# Side-chain replacements in a nanobody against a reverse transcriptase-like protein

A lone aspartate, set in a short loop beside two helices, is the most distinctive residue of the surface examined here. The target was a putative reverse transcriptase-like protein from a viral metagenome, and the binder was a 116-residue nanobody. All complexes were modelled, and every binding outcome was predicted from those models rather than measured.

Target sequence: MEVWIDGSTTVVCVVIDGFKPVVQAADGTRRVTNNEGEYYALIHALKELVSLGMCDQAIDIMSDSELMVRQINGQYQIRNERLRALHQEATRLLGLFRRVELKHIPRERNEAGVILERGYK

Starting nanobody: QVQLVESGGGLVRTGGSLRLSCAASGSTFSKYAFKWYRQAPGLQREWIATINIYGLVNYASSVEGRFTGSRENEETVYLYLNNLEPEDTAVYYCEVITLREYRKYWGQGTQVTVSS

Modelled complex:
């Protein structure tokens, strides 16, 4: 199962293959950094997949955030306190799943990013 | 704060049937996703089925066609075990994921023993 995610300073987009795209607030109470927005996109995607009962399927999540992908895969340090808290929550949610792979893709191939640029710059 | 009670285990002969139940309770208004696992002696815990909030069920290939999951309501699910074989002998566990907090809770399990 393939999922595309993208986040901005105010909103995130989650595209689950075979479902309508979902756009919602990133934090909902404030603007966030672009890096925080990417983590909110991942968190929202994982929560949606839990609600759909997809935790026991093989899932590929595509992101154009190289930083987040490398941080989740343990390749980069996280020094920012807010970003570390988001990383901890994302990692906890990933623990609910049997198999999730987070993959870096080029921005032009990220369907979620196209949706956000069209309507939510 | 979520308590799980599994029931319906017991001793049956090969080819027999059982109905397991799992009831979740607590002071929460959360919806639940339910999962069934089993653990045979000396083996790792095996996922069997997931019952989502809408009552859709996904099965492990090892039990598909013999086991049937169903959702009675937001807090109670069943697992019907049919055509039981000695290899199905295990402790059967219910797990929930709360959809407000996204936390896991497990019960103490119910023993299923299938004799030859």

Residues were numbered sequentially along each chain, without an antibody numbering scheme. Each design was built from, and compared with, the working design, meaning the best so far. The starting nanobody could not be placed on the target with confidence.

## 1. Position 104

With arginine in place of the binder's Lys104, in CDR3, predicted binding was preserved. The replacement kept the positive charge and offered more hydrogen-bond donors, but neither version settled into a reliable pose. The starting nanobody remained the working design.

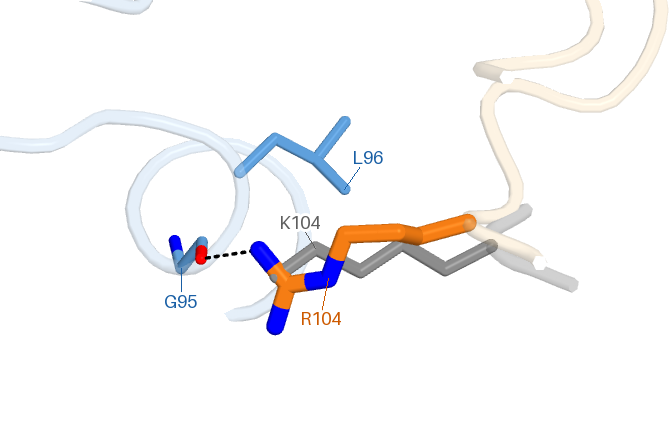
Arginine in place of Lys104 is shown near target Gly95 and Leu96, with the old side chain in gray, the new one in orange and target residues in blue. Each close-up shows one of several predicted models, with close polar atoms joined by dashes; the description keeps to bonds found in a majority of the models.

## 2. Position 102

In terms of predicted binding, asparagine in place of the binder's Tyr102, in CDR3, was a step backward. A broad aromatic ring gave way to a small polar amide, though without a dependable pose no particular contact could be blamed. Tyrosine was kept.

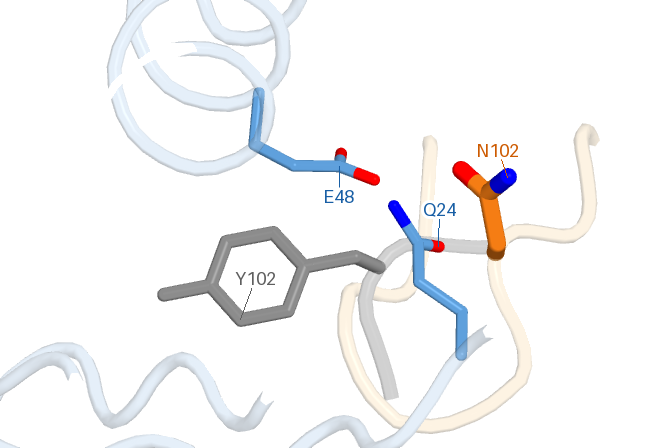
Asparagine in place of Tyr102 is shown with target Gln24 and Glu48, the old binder laid onto the new pose.

## 3. Positions 54 and 102

With phenylalanine in place of Tyr54 in CDR2 and glutamate in place of Tyr102, the nanobody was predicted to be an inferior binder. One position lost a hydroxyl, and the other traded its ring for a negative charge. The pose stayed uncertain, the two effects could not be separated, and both replacements were dropped.

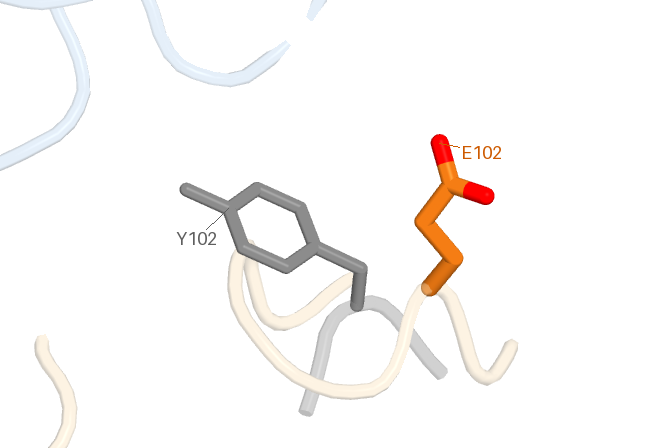
Glutamate in place of Tyr102 is shown with the old binder laid onto the new pose and no target residue close enough to draw.

## 4. Position 102

Aspartate in place of the binder's Tyr102 was an affinity-reducing change in the model. No trustworthy contacts were available to explain it, but a second short polar side chain had now failed to stand in for the ring. The working design was unchanged.

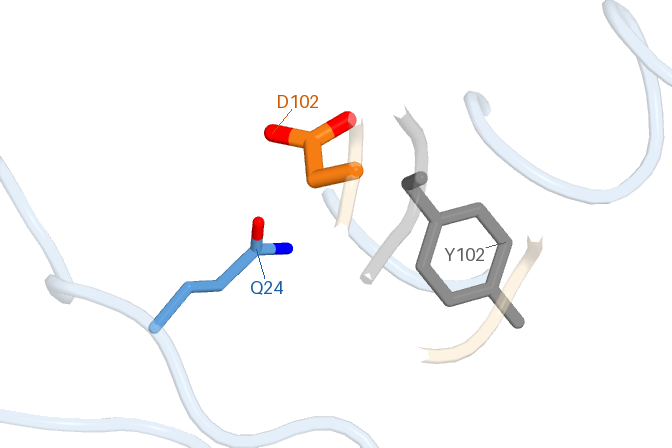
Aspartate in place of Tyr102 is shown with target Gln24, the old binder laid onto the new pose.

## 5. Positions 101 and 102

For phenylalanine in place of both Glu101 and Tyr102 in CDR3, the predicted result was a loss relative to the working design. An aromatic ring survived at 102, but its hydroxyl and the neighbouring negative charge were removed. Either could have mattered, as the pose remained unresolved. Neither replacement was kept.

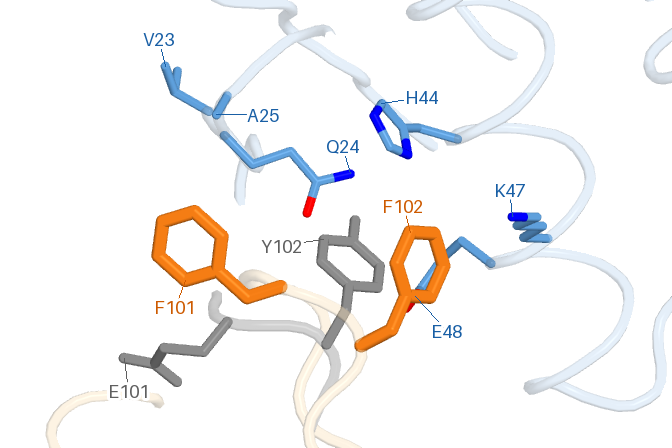
Phenylalanines in place of Glu101 and Tyr102 are shown with target residues including Gln24, His44, Lys47 and Glu48, the old binder laid onto the new pose.

## 6. Positions 58, 99 and 102

With threonine in place of Asn58 in CDR2, and proline in place of Leu99 and lysine in place of Tyr102 in CDR3, predicted binding was diminished. Proline restricts a loop's backbone, and lysine put a flexible cation where the ring had been. No reliable pose showed which change mattered, and all three were discarded.

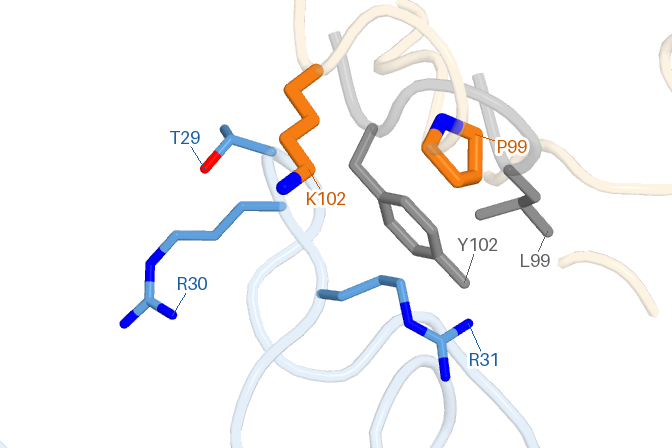
Proline in place of Leu99 and lysine in place of Tyr102 are shown with target Thr29, Arg30 and Arg31, the old binder laid onto the new pose.

## 7. Positions 103 and 104

Glutamate in place of Arg103 together with alanine in place of Lys104 was neither a gain nor a loss in predicted binding. CDR3 became considerably more negative, yet the nanobody still had no well-defined position on the target. The starting sequence stayed in use.

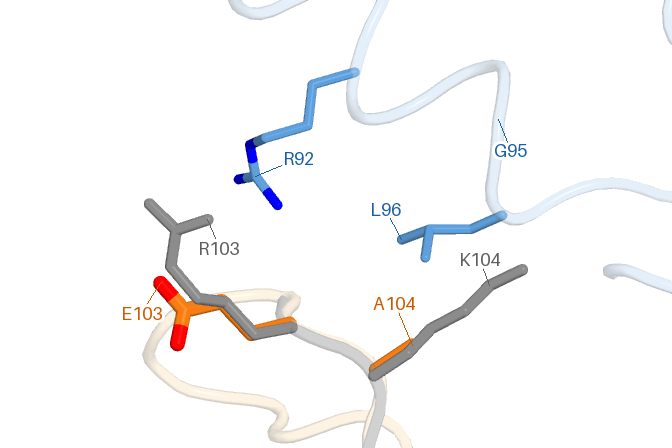
Glutamate in place of Arg103 and alanine in place of Lys104 are shown with target Arg92, Gly95 and Leu96.

## 8. Positions 35 and 50

With asparagine in place of Lys35 in CDR1 and serine in place of Thr50 in CDR2, the nanobody was predicted to be a superior binder. A credible pose appeared for the first time. Binder Asn35 lay at the edge of target Asp56, while binder Ser50 grazed target Gly53 and Asp56.

Small polar groups plausibly suited this acidic loop, but such light contacts did not fully explain the gain or divide the credit. This became the working design.

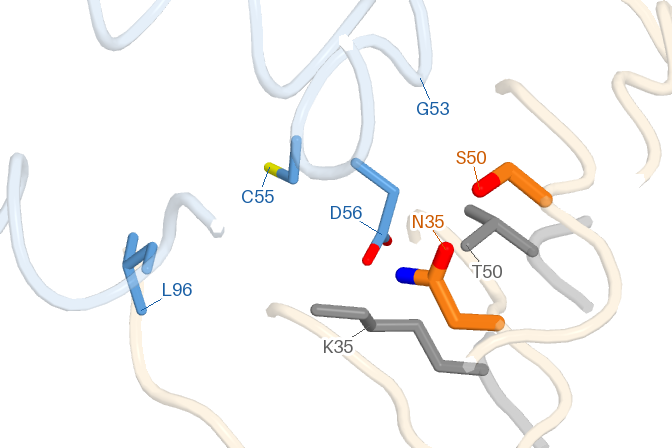
Asparagine in place of Lys35 and serine in place of Thr50 are shown with target Gly53, Cys55, Asp56 and Leu96.

## 9. Positions 50 and 101

Aspartate in place of the binder's Ser50, combined with leucine in place of Glu101, was strongly affinity-reducing in the model. The pose was no longer reliable. Serine had sat beside target Asp56, where a second carboxylate would probably be repelled. Glu101 had lightly touched target Arg92, and leucine offered that residue no opposite charge. Either change could have been responsible, and neither was retained.

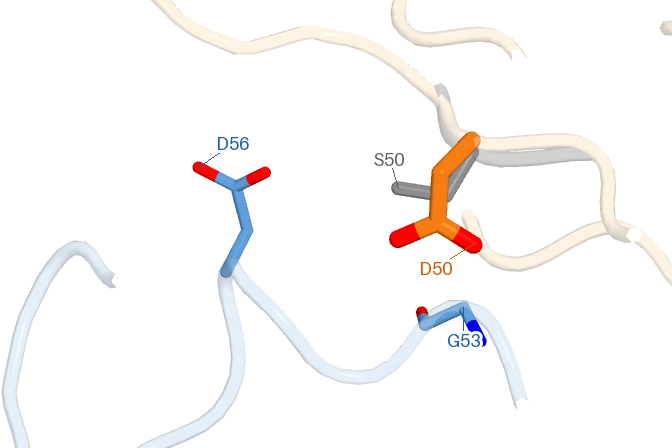
Aspartate in place of Ser50 is shown with target Gly53 and Asp56, the variant laid onto the earlier design's pose.

## 10. Position 35

For lysine in place of the binder's Asn35, the predicted result was parity with the working design. Where asparagine had only brushed target Asp56, lysine rested against it and formed a salt bridge. The cost of stripping water from two charges may have offset their attraction.

This design differed from the start only by Ser50, which pointed to serine as the source of the gain in design 8. Asn35 stayed in the working design.

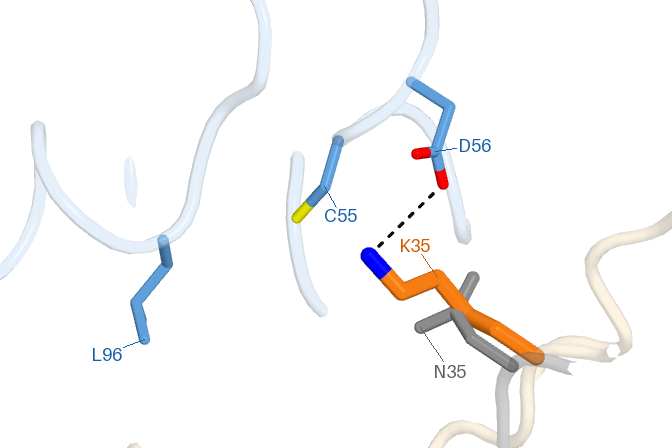
Lysine in place of Asn35 is shown with target Cys55, Asp56 and Leu96.

## 11. Position 101

With arginine in place of the binder's Glu101, predicted binding was greatly diminished. The light contact with target Arg92 disappeared along with any dependable pose. Reversing the charge beside a target arginine probably introduced repulsion, although the added bulk may also have interfered. Glutamate was kept.

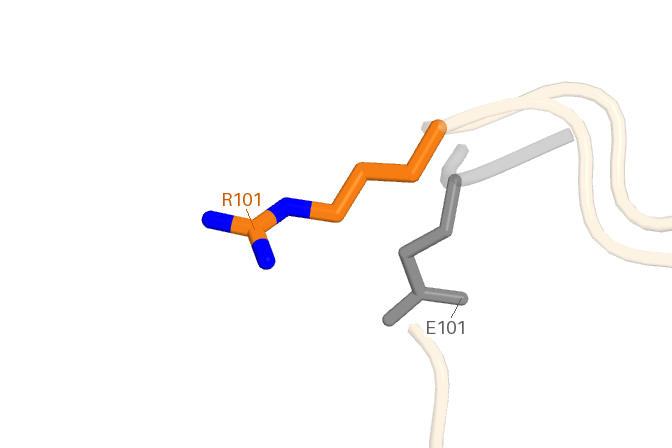
Arginine in place of Glu101 is shown on the earlier design's pose, with no target residue close enough to draw.

## 12. Position 104

In terms of predicted binding, arginine in place of the binder's Lys104 was an improvement over the working design. Lysine had made only glancing contact with target Leu96. Arginine lay against that residue and hydrogen-bonded to its backbone, presumably helped by its longer reach and flat guanidinium group.

The same replacement had made no difference in design 1, suggesting that it helped only once the nanobody had a settled pose. Arg104 was carried forward.

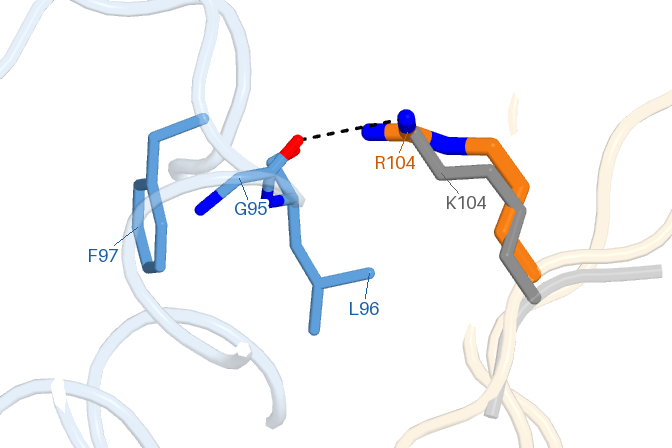
Arginine in place of Lys104 is shown with target Gly95, Leu96 and Phe97.

## 13. Positions 33, 35 and 101

With valine in place of Ala33 and lysine in place of Asn35 in CDR1, and aspartate in place of Glu101, the nanobody was predicted to be a superior binder. Alanine had scarcely reached target Val50, whereas the larger, branched valine packed against target Val50 and Ser51. Lys35 again formed a salt bridge with target Asp56. Asp101 retained the negative charge and the main-chain hydrogen bond that Glu101 by then made to target Arg92.

Nearby, binder Ser50 gave up its packing and hydrogen bond with target Gly53 and bonded to target Asp56 instead, while binder Tyr37 lost its hydrogen bond to that aspartate. Closer hydrophobic packing was a plausible contributor, but no single replacement could be credited. All three entered the working design.

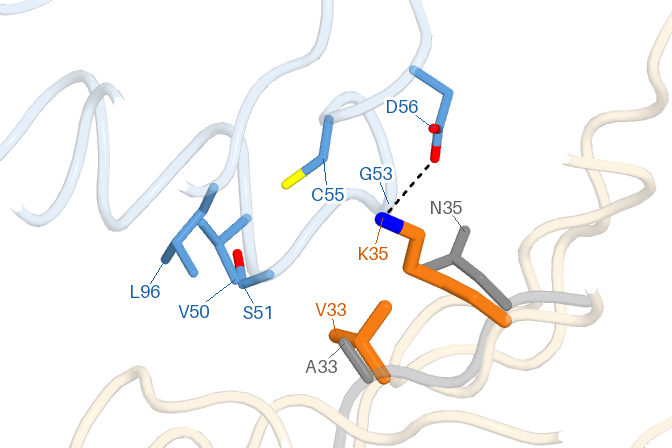
Valine in place of Ala33 and lysine in place of Asn35 are shown with target residues including Val50, Ser51 and Asp56.

## 14. Positions 50 and 98

Threonine in place of the binder's Ser50, with arginine in place of Thr98 in CDR3, was affinity-neutral in the model. Threonine preserved the hydrogen bond to target Asp56 and added packing against target Gly53. Position 98 made no lasting contact with either side chain.

The hydroxyl thus appeared sufficient in this background, and the contacts did not explain serine's earlier advantage. Neither replacement was adopted.

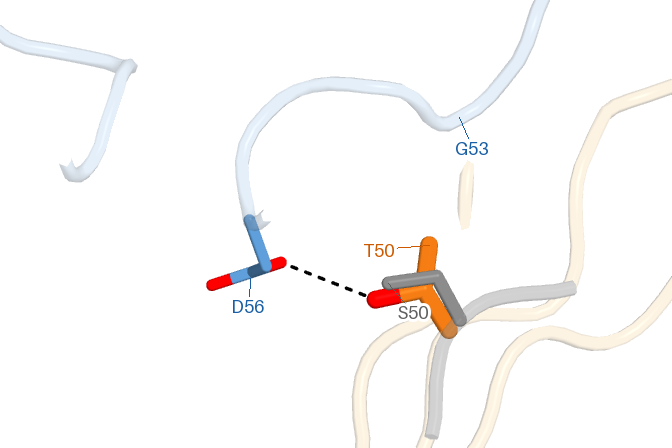
Threonine in place of Ser50 is shown with target Gly53 and Asp56.

## 15. Positions 35, 99 and 103

For arginine in place of Lys35, isoleucine in place of Leu99 and leucine in place of Arg103, the predicted result was parity with the working design. Binder Arg35 maintained the salt bridge to target Asp56, and Ile99 extended leucine's packing on target Ser51 to Val50. Leu103 removed a positive charge from beside target Arg92 but also gave up most of the contact with it.

Binder Tyr37 regained its hydrogen bond to target Asp56, while binder Arg104 lost its bond to the backbone of target Leu96. These gains and losses may have cancelled, and the working design stood.

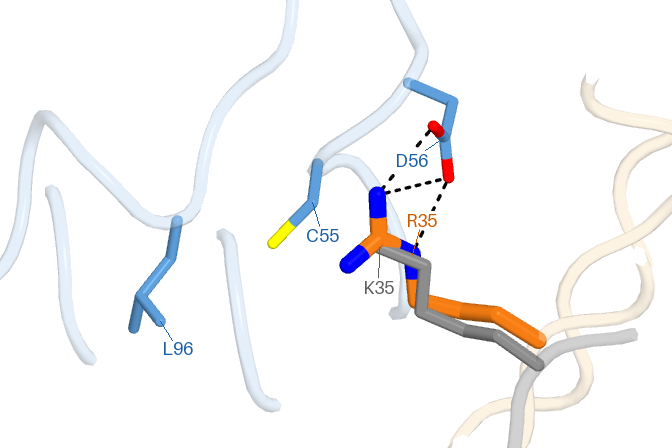
Arginine in place of Lys35 is shown with target Cys55, Asp56 and Leu96.

## 16. Position 32

With phenylalanine in place of the binder's Tyr32, in CDR1, predicted binding was preserved. Neither ring made persistent contact with the target, so the hydroxyl apparently contributed little there. Tyrosine was retained.

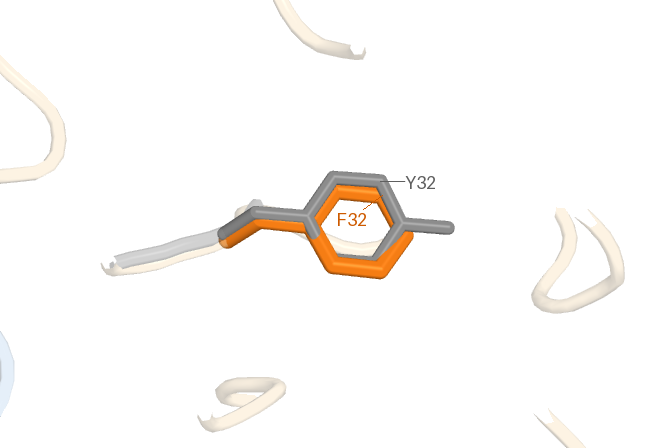
Phenylalanine in place of Tyr32 is shown with no target residue close enough to draw.

## The resulting nanobody

Design 13 was the best overall. Its predicted binding was far better than that of the start, although its interface was modelled with only moderate confidence. It carried valine in place of Ala33, serine in place of Thr50, aspartate in place of Glu101 and arginine in place of Lys104, with position 35 back at its original lysine.

Final sequence: QVQLVESGGGLVRTGGSLRLSCAASGSTFSKYVFKWYRQAPGLQREWIASINIYGLVNYASSVEGRFTGSRENEETVYLYLNNLEPEDTAVYYCEVITLRDYRRYWGQGTQVTVSS

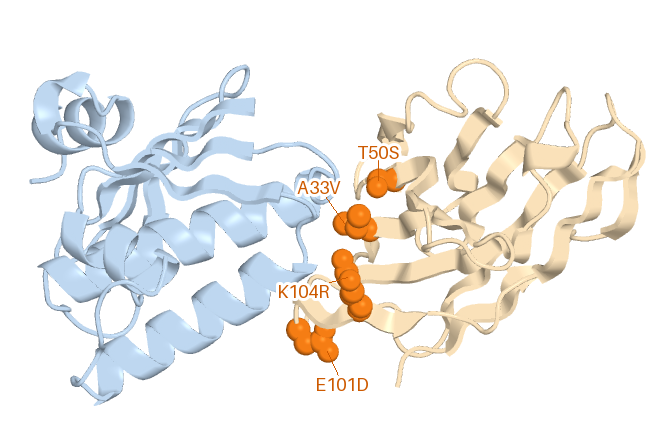
The whole final complex is shown with the target in pale blue, the binder in pale orange and the side chains that differ from the start as orange spheres.

## What the target wanted from a binder

At target Asp56, the predictions favored hydrogen-bond donors. Binder Ser50 and framework Trp47 supplied them, and Lys35 added a salt bridge. Serine was the safest choice at 50, with threonine tolerated later. Position 35 accepted asparagine, lysine or arginine.

Around target Val50 and Ser51, the models favored aliphatic packing, provided by binder Val33, Ile53, Ile97 and Leu99. Binder Asn52 bonded to the backbone of the adjoining target Leu52. Binder Tyr102 bridged the two helices, packing against target Lys47, Val50 and Leu93 and bonding through its main chain to target Arg92. Every design that replaced this tyrosine fared worse, though all were tried before a pose had emerged.

Along the second helix, the predictions favored an acidic residue at binder position 101, near target Arg92, and arginine at 104, against target Leu96. Binder Arg103 packed against target Arg92 despite their like charges, but did not appear essential.

The predictions argued against losing Tyr102, against arginine at 101 and, less certainly because they were tested together, against aspartate at 50 and leucine at 101. The replacements at binder positions 32 and 98, which made no lasting contact, brought no predicted benefit.